Recognition of ComFB by an antibody Fv

A surface that mixes aromatic rings and small nonpolar side chains with acidic groups poses a double problem: a binder must cover the greasy parts without stranding polar atoms away from water. The site considered here, formed by helices and a loop of the late competence development protein ComFB from Burkholderiales, was of this kind. All structures were computed, and every statement about binding was inferred from them without any measurement.

Target sequence: MSSEFAGIRNYQERAVFDAVRTWRDHYPLISDDLLPDVACVALNRLPARYIRHEVDLVFYQSEKERLMAERLVASAVGFAFEFVQARTAMRARA

Starting antibody Fv: VH: QVQLVQSGAEVKKPGSSVKVSCKASGGTFSLHYIHWVRQAPGQGLEWIGRIYPYNGKTNYNQKFKGRATITADKSTSTAYMELSSLRSEDTAVYYCARFQRYPFTGFGYWGQGTLVTVSS VL: QIQLTQSPSSLSASVGDRVTITCSASSSSYLFYWYQQKPGKAPKAWIYYISSLQSGVPSRFSGSGSGTDYTLTISSLQPEDFATYYCQQDDRGTATFGGGTKVEIK

Predicted complex (target, then binder):
């Protein structure tokens, strides 16, 4: 990728990746190689928040906004695990 | 609607074992963890362990490792918790509970509890 | 290994009082819960995801968390709120409960 754009990232990524790592043991049928699929499904269910500097977002975010954002991440990751587990079960039958 | 129905109260002597059953109705038994939690009289809740009935995977509180054995029978939708080498401090109400996966609302379904009394 | 220190172990309060119960964890997690238990009954799920109320829980209840410190607050205590409250944290699918807080009539 171009170096002039290398600093741009979706702010949701850290929270989603952390949640996937925390929640995976609730879904023992999902193998390690499918965890990126879970993360992608979760990220695609969240409004994207592209940033260059994490400080700008954190500095201006109220406590209520932070808690709501955490709730949205939890919901998206939970859906993603259920979705990938169901999709994996359907593939195994095919 | 998930419903968990446990076996009846037990009176045991120190050094013996007890096996408590938890029959689930409603929903898909094999794809949900069944947890065991106990509560000594006047005391708090203490997590014992869990089982995933589909593949029999278990996890235990380290305090109970070596004494607790959790099993499941998918054909009868029943989980079991066996505690060996009983002592008087094992006197408690033993609950089975199901953790509500998505949206992860916690332990929403509890059995009625099984009183196990260990007395000499 | 998760450690939960819940305080106070008991408190006495009057109807209408604001009540705050705290729980300190050895690590932070979204998977943090509160349960209400009345004598002779199984615990009831009360608050999930730190601050989300279970269906049927009155709006006078709230939950919050900052770092590893979590609180349950009752803004105006009602007679039906006298019970024991437990915090619980999920750690990789295992559960740790706090020691409980008994809320009693003053």
């Amino acid at each position: 990728m171009s170096s002039e754009f290398a600093g741009i990232r979706n702010y949701q990524e850290r929270a989603v990746f952390d949640a996937v790592r925390t929640w995976r043991d609730h879904y023992p049928l999902i193998s390690d190689d499918l965890l990126p699929d879970v993360a992608c499904v979760a990220l695609n269910r969240l409004p994207a928040r592209y940033i260059r500097h994490e400080v700008d977002l954190v500095f201006y975010q109220s406590e209520k906004e932070r808690l709501m954002a955490e709730r949205l991440v939890a919901s998206a990751v939970g859906f993603a695990f259920e979705f990938v587990q169901a999709r994996t079960a359907m593939r195994a039958r095919a | 609607q998930v419903q968990l129905v446990q076996s009846g109260a037990e009176v045991k002597k120190p050094g013996s074992s007890v096996k408590v059953s938890c029959k689930a109705s409603g929903g898909t038994f094999s794809l949900h963890y069944i947890h065991w939690v106990r509560q000594a009289p006047g005391q708090g809740l203490e997590w014992i362990g869990r089982i995933y009935p589909y593949n029999g995977k278990t996890n235990y509180n380290q305090k109970f490792k070596g004494r607790a054995t959790i099993t499941a029978d998918k054909s009868t939708s029943t989980a079991y918790m066996e505690l060996s080498s009983l002592r008087s401090e094992d006197t408690a109400v033993y609950y089975c509970a199901r953790f509500q996966r998505y949206p992860f609302t916690g332990f929403g379904y509890w059995g009625q509890g099984t009183l196990v009394t260990v007395s000499s | 290994q998760i450690q939960l220190t819940q305080s106070p172990s008991s408190l006495s309060a009057s109807v209408g009082d604001r009540v705050t119960i705290t729980c300190s964890a050895s690590s932070s997690s979204y998977l943090f819960y509160w349960y209400q238990q009345k004598p002779g009954k199984a615990p009831k799920a009360w608050i999930y995801y730190i601050s989300s109320l279970q269906s049927g829980v009155p709006s006078r209840f709230s939950g919050s968390g900052s770092g590893t410190d979590y609180t349950l607050t009752i803004s105006s205590l009602q007679p039906e709120d006298f019970a024991t409250y437990y915090c619980q944290q999920d750690d990789r699918g295992t559960a740790t409960f706090g020691g409980g807080t008994k809320v009693e009539i003053k």

Antibody residues carry the prefix H: or L: for the heavy or light chain and are numbered sequentially along each; target residues have no prefix. Each variant was made from, and compared with, the best design so far, called the parent.

The first variant changed H:Tyr52 to Thr and L:Arg92 to Tyr. The original tyrosine, in CDR-H2, lay against Pro28 and Leu29 of the target loop, and the arginine, in CDR-L3, touched Asp25. The pair was predicted to destabilize the complex greatly. No reliable binding geometry emerged, possibly because threonine was too short to cover the nonpolar loop.

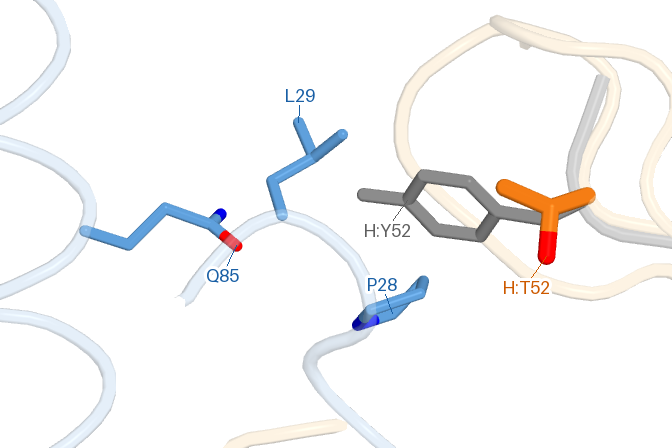
H:Tyr52 to Thr laid onto the parent's pose near Pro28, Leu29 and Gln85, with the old side chain gray, the new one orange and target residues blue. In every panel, a dashed line is a polar contact in that particular model; the text goes by what most predictions agree on, which may be fewer bonds.

The same contacts with Pro28, Leu29 and Asp25 were at stake in H:Tyr52 to Ile with L:Arg92 to Gln. The calculation strongly disfavored this variant and could not place it with confidence. Hydrophobicity alone may have been no substitute for a tyrosine, although the arginine swap could also have contributed.

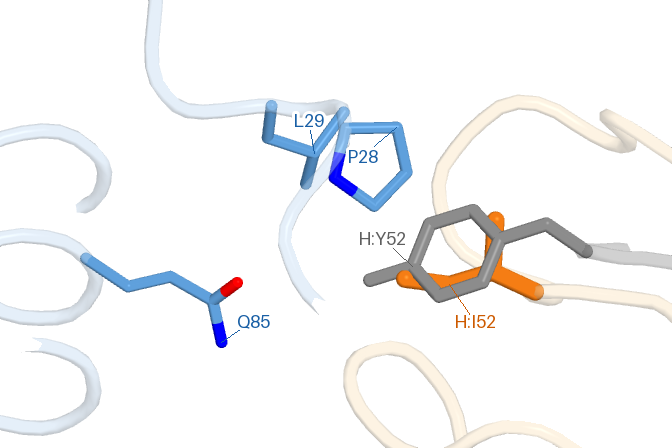
H:Tyr52 to Ile, beside target Pro28, Leu29 and Gln85.

Next, H:Tyr33 to Leu was paired with H:Phe99 to Asn. The CDR-H1 tyrosine had hydrogen-bonded to the Asp25 backbone and rested against His26 and Pro28, while the CDR-H3 phenylalanine also met His26. The predicted effect was strongly negative, and the docking became uncertain. Removing both rings probably dismantled the aromatic enclosure around His26.

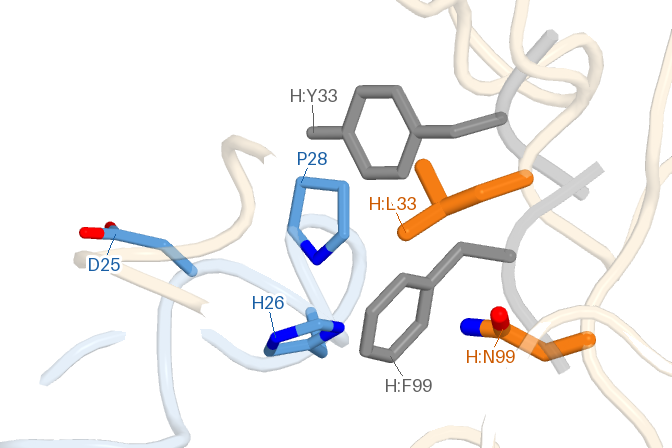
H:Tyr33 to Leu and H:Phe99 to Asn, with target Asp25, His26 and Pro28.

H:Tyr33 to His altered the same ring beside Asp25, His26 and Pro28, and came with L:Gly93 to Asn, at a glycine that grazed His26. This variant was predicted to bind far more weakly and had no dependable orientation. A smaller, polar ring may have covered the loop poorly, or CDR-L3 may have needed its glycine.

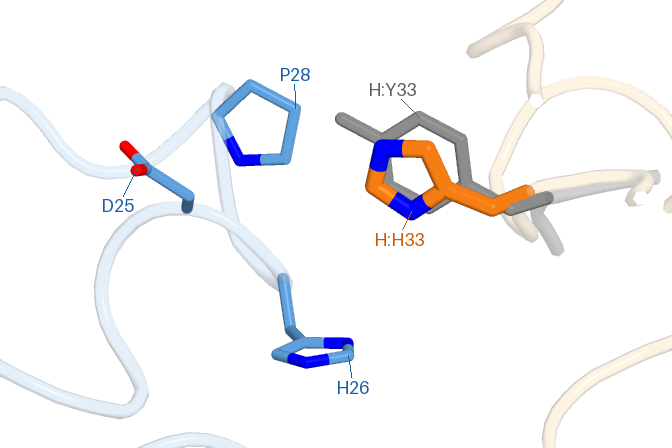
H:Tyr33 to His, near target Asp25, His26 and Pro28.

In another variant, H:Tyr33 to Phe accompanied H:Arg50 to Asn. Both old side chains had hydrogen-bonded to the Asp25 backbone. The variant outperformed the parent in silico, and both swaps were carried forward. H:Phe33 still lay against His26 and Pro28, H:Asn50 made no persistent contact, and H:Leu31 gained contact with Gln85. The backbone bonds were apparently dispensable, which suggested that the six-membered ring was the useful part of the tyrosine.

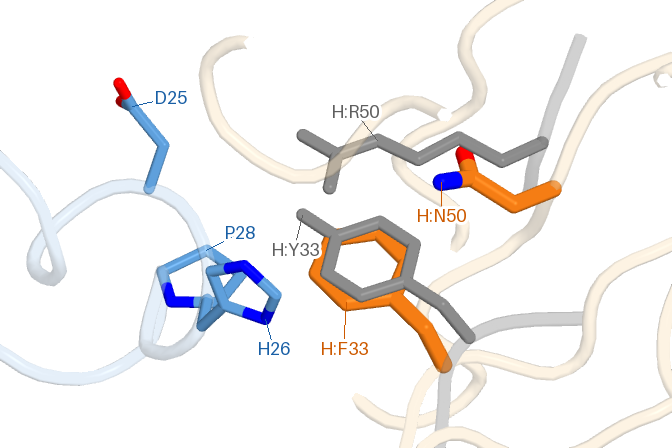
H:Tyr33 to Phe and H:Arg50 to Asn, with target Asp25, His26 and Pro28.

H:Phe33 to Thr and L:Arg92 to Lys then replaced the ring over His26 and Pro28 and the side chain next to Asp25. Predicted binding was much weaker, with no trustworthy arrangement of the complex. Because lysine preserved the positive charge, loss of the ring seemed the likelier cause.

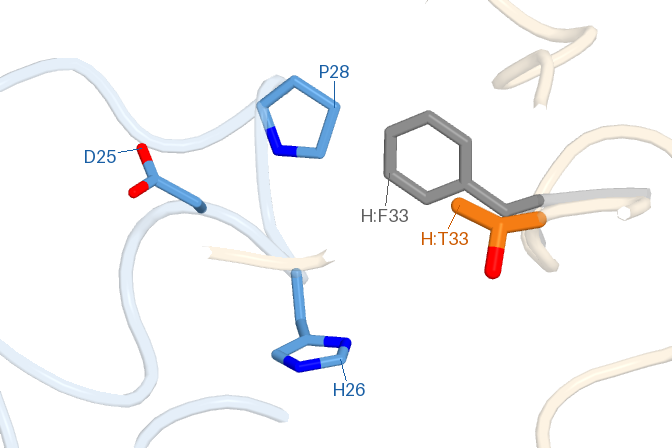
H:Phe33 to Thr, beside target Asp25, His26 and Pro28.

H:Arg101 to Asn was combined with L:Arg92 to Tyr. The CDR-H3 arginine had leaned on Tyr27 and formed a salt bridge with Glu82; the light-chain arginine had touched Asp25. The variant underperformed in silico. H:Asn101 reached Tyr27 and Glu82 without the charge pairing, and L:Tyr92 only brushed Asp25, so interactions seemed to have been surrendered for little return. That the complex stayed defined with L:Tyr92 hinted that H:Thr52 had been the greater problem in the first variant.

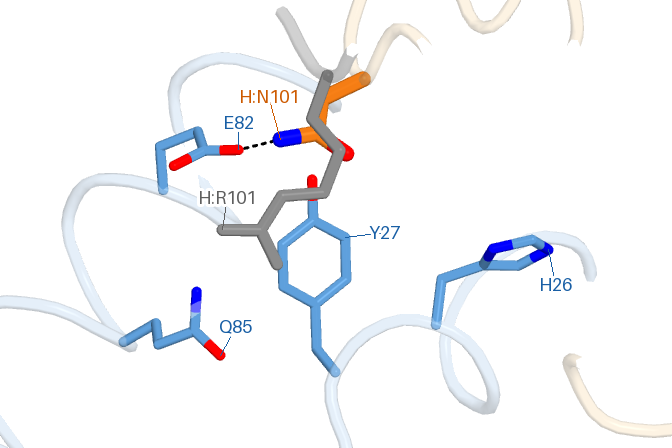
H:Arg101 to Asn, among target His26, Tyr27, Glu82 and Gln85.

The arginine at Tyr27 and Glu82 was also replaced in H:Arg101 to Tyr, together with L:Leu31 to Ser, at a CDR-L1 leucine that touched Thr22 and Trp23. These swaps were predicted to stabilize the complex, and the variant became the parent. H:Tyr101 lay against His26 and Tyr27 and hydrogen-bonded to His26, while L:Ser31 kept contact with Trp23. Elsewhere, H:His32 gained a hydrogen bond and close contact with Glu82, H:Pro103 met Ser75, and L:Tyr30 lost a hydrogen bond to Trp23. The salt bridge was plausibly expendable because Glu82 found another partner and the tyrosine offered both a ring and a polar tip.

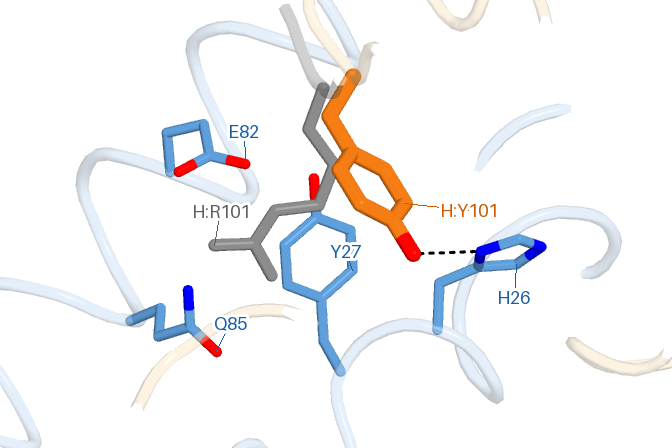
H:Arg101 to Tyr, among target His26, Tyr27, Glu82 and Gln85.

H:Lys57 to Val and L:Gly93 to His changed a CDR-H2 lysine resting on Pro28 and the glycine that skimmed Asp25 and His26. The calculation heavily disfavored the pair and gave no credible placement. As with asparagine earlier, a side chain at L:93 may have caused crowding, though shortening the lysine could also have mattered.

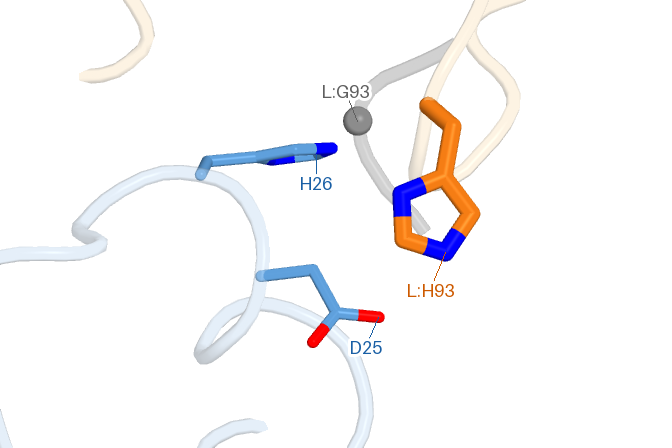
L:Gly93 to His, next to target Asp25 and His26.

Within CDR-H3, H:Phe99 to Trp was joined by H:Tyr102 to Asp. The phenylalanine had contacted His26, and the tyrosine had covered Gly78 and Phe79 on a helix. Predicted binding was essentially unchanged, so the parent was retained. H:Trp99 touched Trp23 as well as His26, H:Asp102 hydrogen-bonded to Ser75, and H:Tyr54 reached Ala89. Either both swaps were tolerated or their effects cancelled.

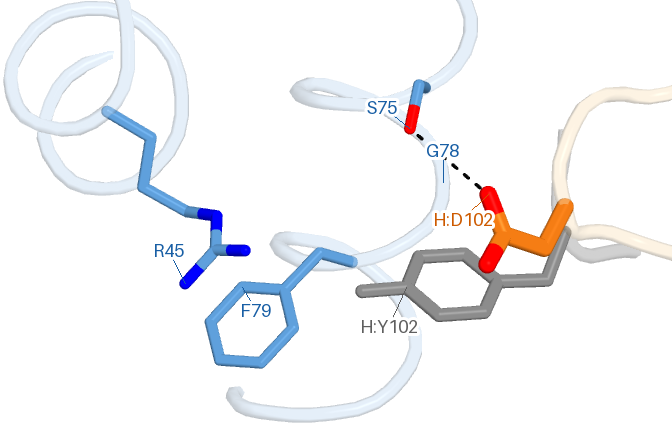
H:Tyr102 to Asp, with target Arg45, Ser75, Gly78 and Phe79.

H:Tyr102 to Ser and H:Pro103 to Ser replaced neighbors that had lain along that helix, the tyrosine at Gly78 and Phe79 and the proline at Ser75. The variant was predicted to bind more tightly and took over as parent. Both serines made only glancing contact with Ala74 and Ser75, with H:Ser102 also near Gly78 and H:Ser103 near Arg71, and L:Tyr30 gained a hydrogen bond to Glu70. The serines' sparse contacts did not explain the gain; perhaps a slimmer, less constrained loop settled more easily against the helix.

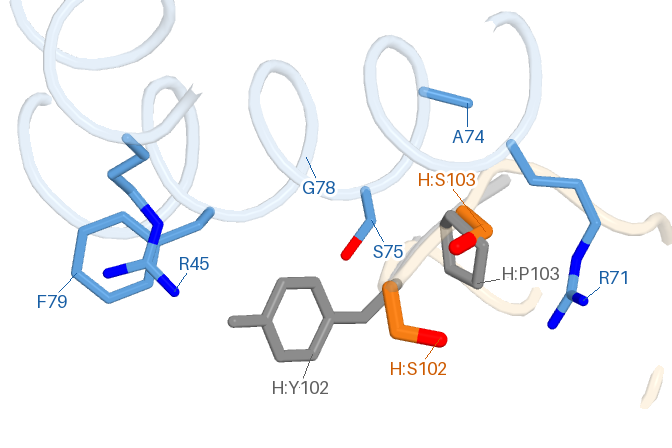
H:Tyr102 to Ser and H:Pro103 to Ser, with target Arg45, Arg71, Ala74, Ser75, Gly78 and Phe79.

In CDR-L1, L:Tyr30 to Arg and L:Ser31 to Phe changed the hydrogen-bond partner of Glu70 and a serine touching Trp23. The predicted effect was about neutral, and neither swap was kept. L:Arg30 formed a salt bridge with Glu70, and L:Phe31 covered Thr22 and Trp23. The cost of desolvating and ordering these groups may have offset what they added.

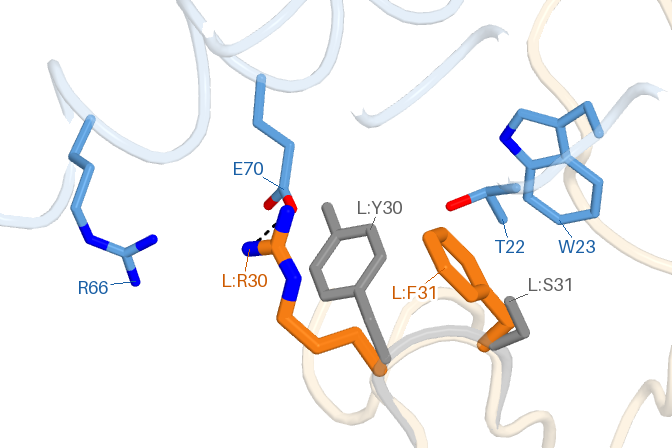
L:Tyr30 to Arg and L:Ser31 to Phe, with target Thr22, Trp23, Arg66 and Glu70.

H:Tyr52 to Glu came with H:Tyr101 to Phe. In this parent, H:Tyr52 covered Pro28 and Leu29 and hydrogen-bonded to Gln85, while H:Tyr101 lay against His26 and Tyr27 and bonded to His26. The variant underperformed severely in silico, leaving its position on the target unresolved. A carboxylate probably suited the nonpolar loop poorly, and phenylalanine had no hydroxyl to offer His26.

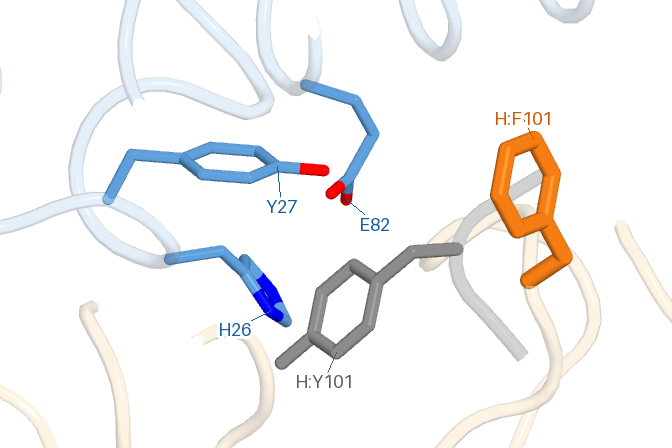
H:Tyr101 to Phe laid onto the parent's pose, near target His26, Tyr27 and Glu82.

H:Phe104 to Leu was paired with L:Arg92 to Lys. The CDR-H3 phenylalanine had spanned Trp23, Tyr27, Val77 and Gly78, and the arginine had adjoined Asp25. This combination was disfavored by the calculation. H:Leu104 retained only Trp23, whereas L:Lys92 still met Asp25. H:Tyr101 gained a backbone hydrogen bond to Tyr27, and L:Tyr30 lost its bond to Glu70. Leucine was probably too small to fill the hydrophobic patch between the helices.

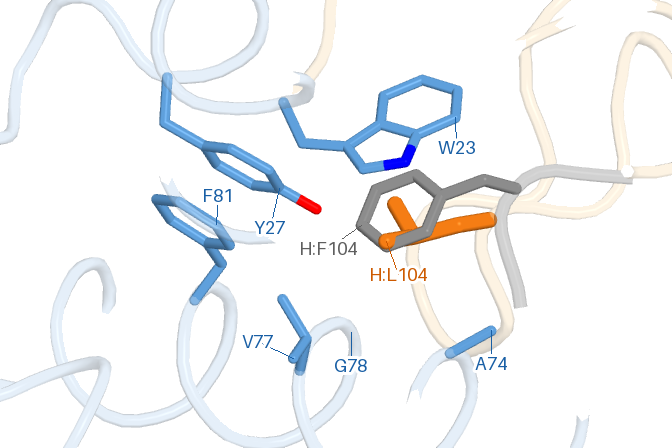
H:Phe104 to Leu, among target Trp23, Tyr27, Ala74, Val77, Gly78 and Phe81.

H:Tyr52 to Phe and H:Tyr101 to Val changed the tyrosines that covered the stretch from His26 to Leu29 and bonded to Gln85 and His26, respectively. A large destabilization of the complex was predicted. H:Phe52 still covered Pro28 and Leu29, and H:Val101 touched His26 and Tyr27, with a backbone hydrogen bond to the latter. Both tyrosines' hydrogen bonds were gone, however, as were the close packing of H:His32 with Glu82 and the bond from L:Tyr30 to Glu70. Nonpolar contact alone seemed insufficient at one or both positions.

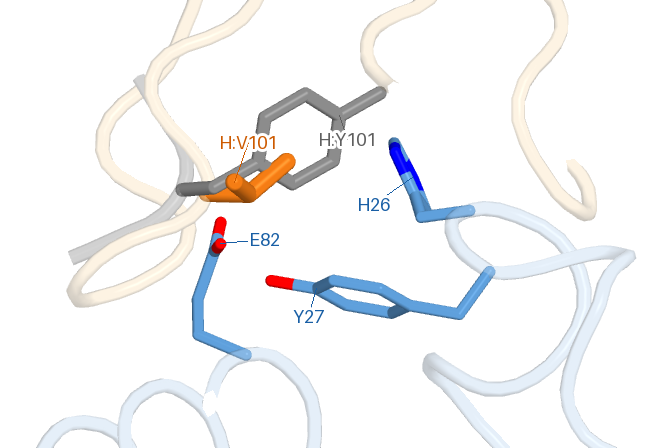
H:Tyr101 to Val, near target His26, Tyr27 and Glu82.

H:Ser103 to Gly and L:Asp90 to Lys involved a serine that brushed Arg71, Ala74 and Ser75 and a CDR-L3 aspartate hydrogen-bonded to His26. The variant was predicted to bind much more weakly. Neither new residue held a lasting contact, the antibody shifted on the target, and L:Tyr30 lost its bond to Glu70. Replacing a hydrogen-bond acceptor beside His26 with a long cation was the likelier cause, though glycine may also have loosened CDR-H3.

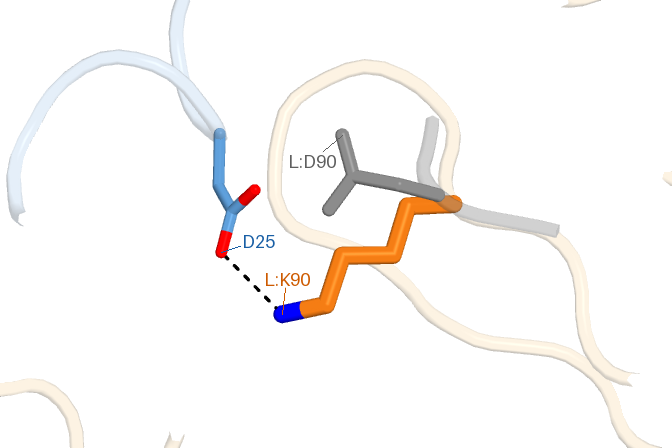
L:Asp90 to Lys near target Asp25, with the parent laid onto the variant's pose.

H:His32 to Asn and H:Phe99 to Asn replaced the CDR-H1 partner of Glu82 and a ring that by now touched both Trp23 and His26. The predicted effect was large and negative. Neither asparagine engaged the target consistently, and H:Tyr101 lost its hold on His26 and Tyr27. H:Ser102 met Glu82, and H:Ser103 touched Trp23 and bonded to His26, without making up the loss. The original rings may have helped to position CDR-H3 as well as touching the target.

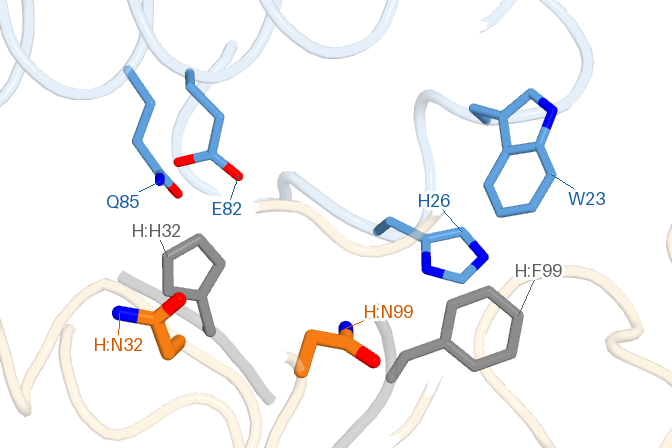
H:His32 to Asn and H:Phe99 to Asn, with target Trp23, His26, Glu82 and Gln85.

The best design overall carried H:Tyr33 to Phe, H:Arg50 to Asn, H:Arg101 to Tyr, H:Tyr102 to Ser, H:Pro103 to Ser and L:Leu31 to Ser. It was predicted to bind far more tightly than the starting antibody, through a confidently modelled interface.

Final sequence: VH: QVQLVQSGAEVKKPGSSVKVSCKASGGTFSLHFIHWVRQAPGQGLEWIGNIYPYNGKTNYNQKFKGRATITADKSTSTAYMELSSLRSEDTAVYYCARFQYSSFTGFGYWGQGTLVTVSS VL: QIQLTQSPSSLSASVGDRVTITCSASSSSYSFYWYQQKPGKAPKAWIYYISSLQSGVPSRFSGSGSGTDYTLTISSLQPEDFATYYCQQDDRGTATFGGGTKVEIK

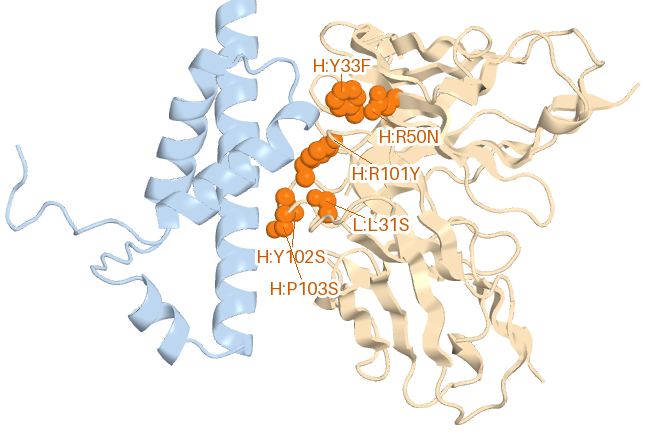
The whole final complex, with the target pale blue, the antibody pale orange and side chains that differ from the start as orange spheres.

Because swaps came in pairs, the preferences of single positions remained inferences. The predictions favored an aromatic enclosure of His26 and its neighbors: phenylalanine at H:33, a large ring at H:99, and phenylalanine at H:104 reaching from Trp23 and Tyr27 to Val77 and Gly78. They also favored well-placed polar partners, with H:Tyr101 and L:Asp90 bonding to His26, H:His32 to Glu82, and H:Tyr52 to Gln85 while covering Pro28 and Leu29. Small polar residues sufficed at H:50, H:102, H:103 and L:31, and a salt bridge with added bulk in CDR-L1 brought no computed advantage. No variant that replaced L:Arg92 was favored. The changes to avoid, by these predictions, were shrinking the central rings, stripping the hydroxyls from H:Tyr52 and H:Tyr101, reversing the charge at L:90 and adding a side chain at L:93.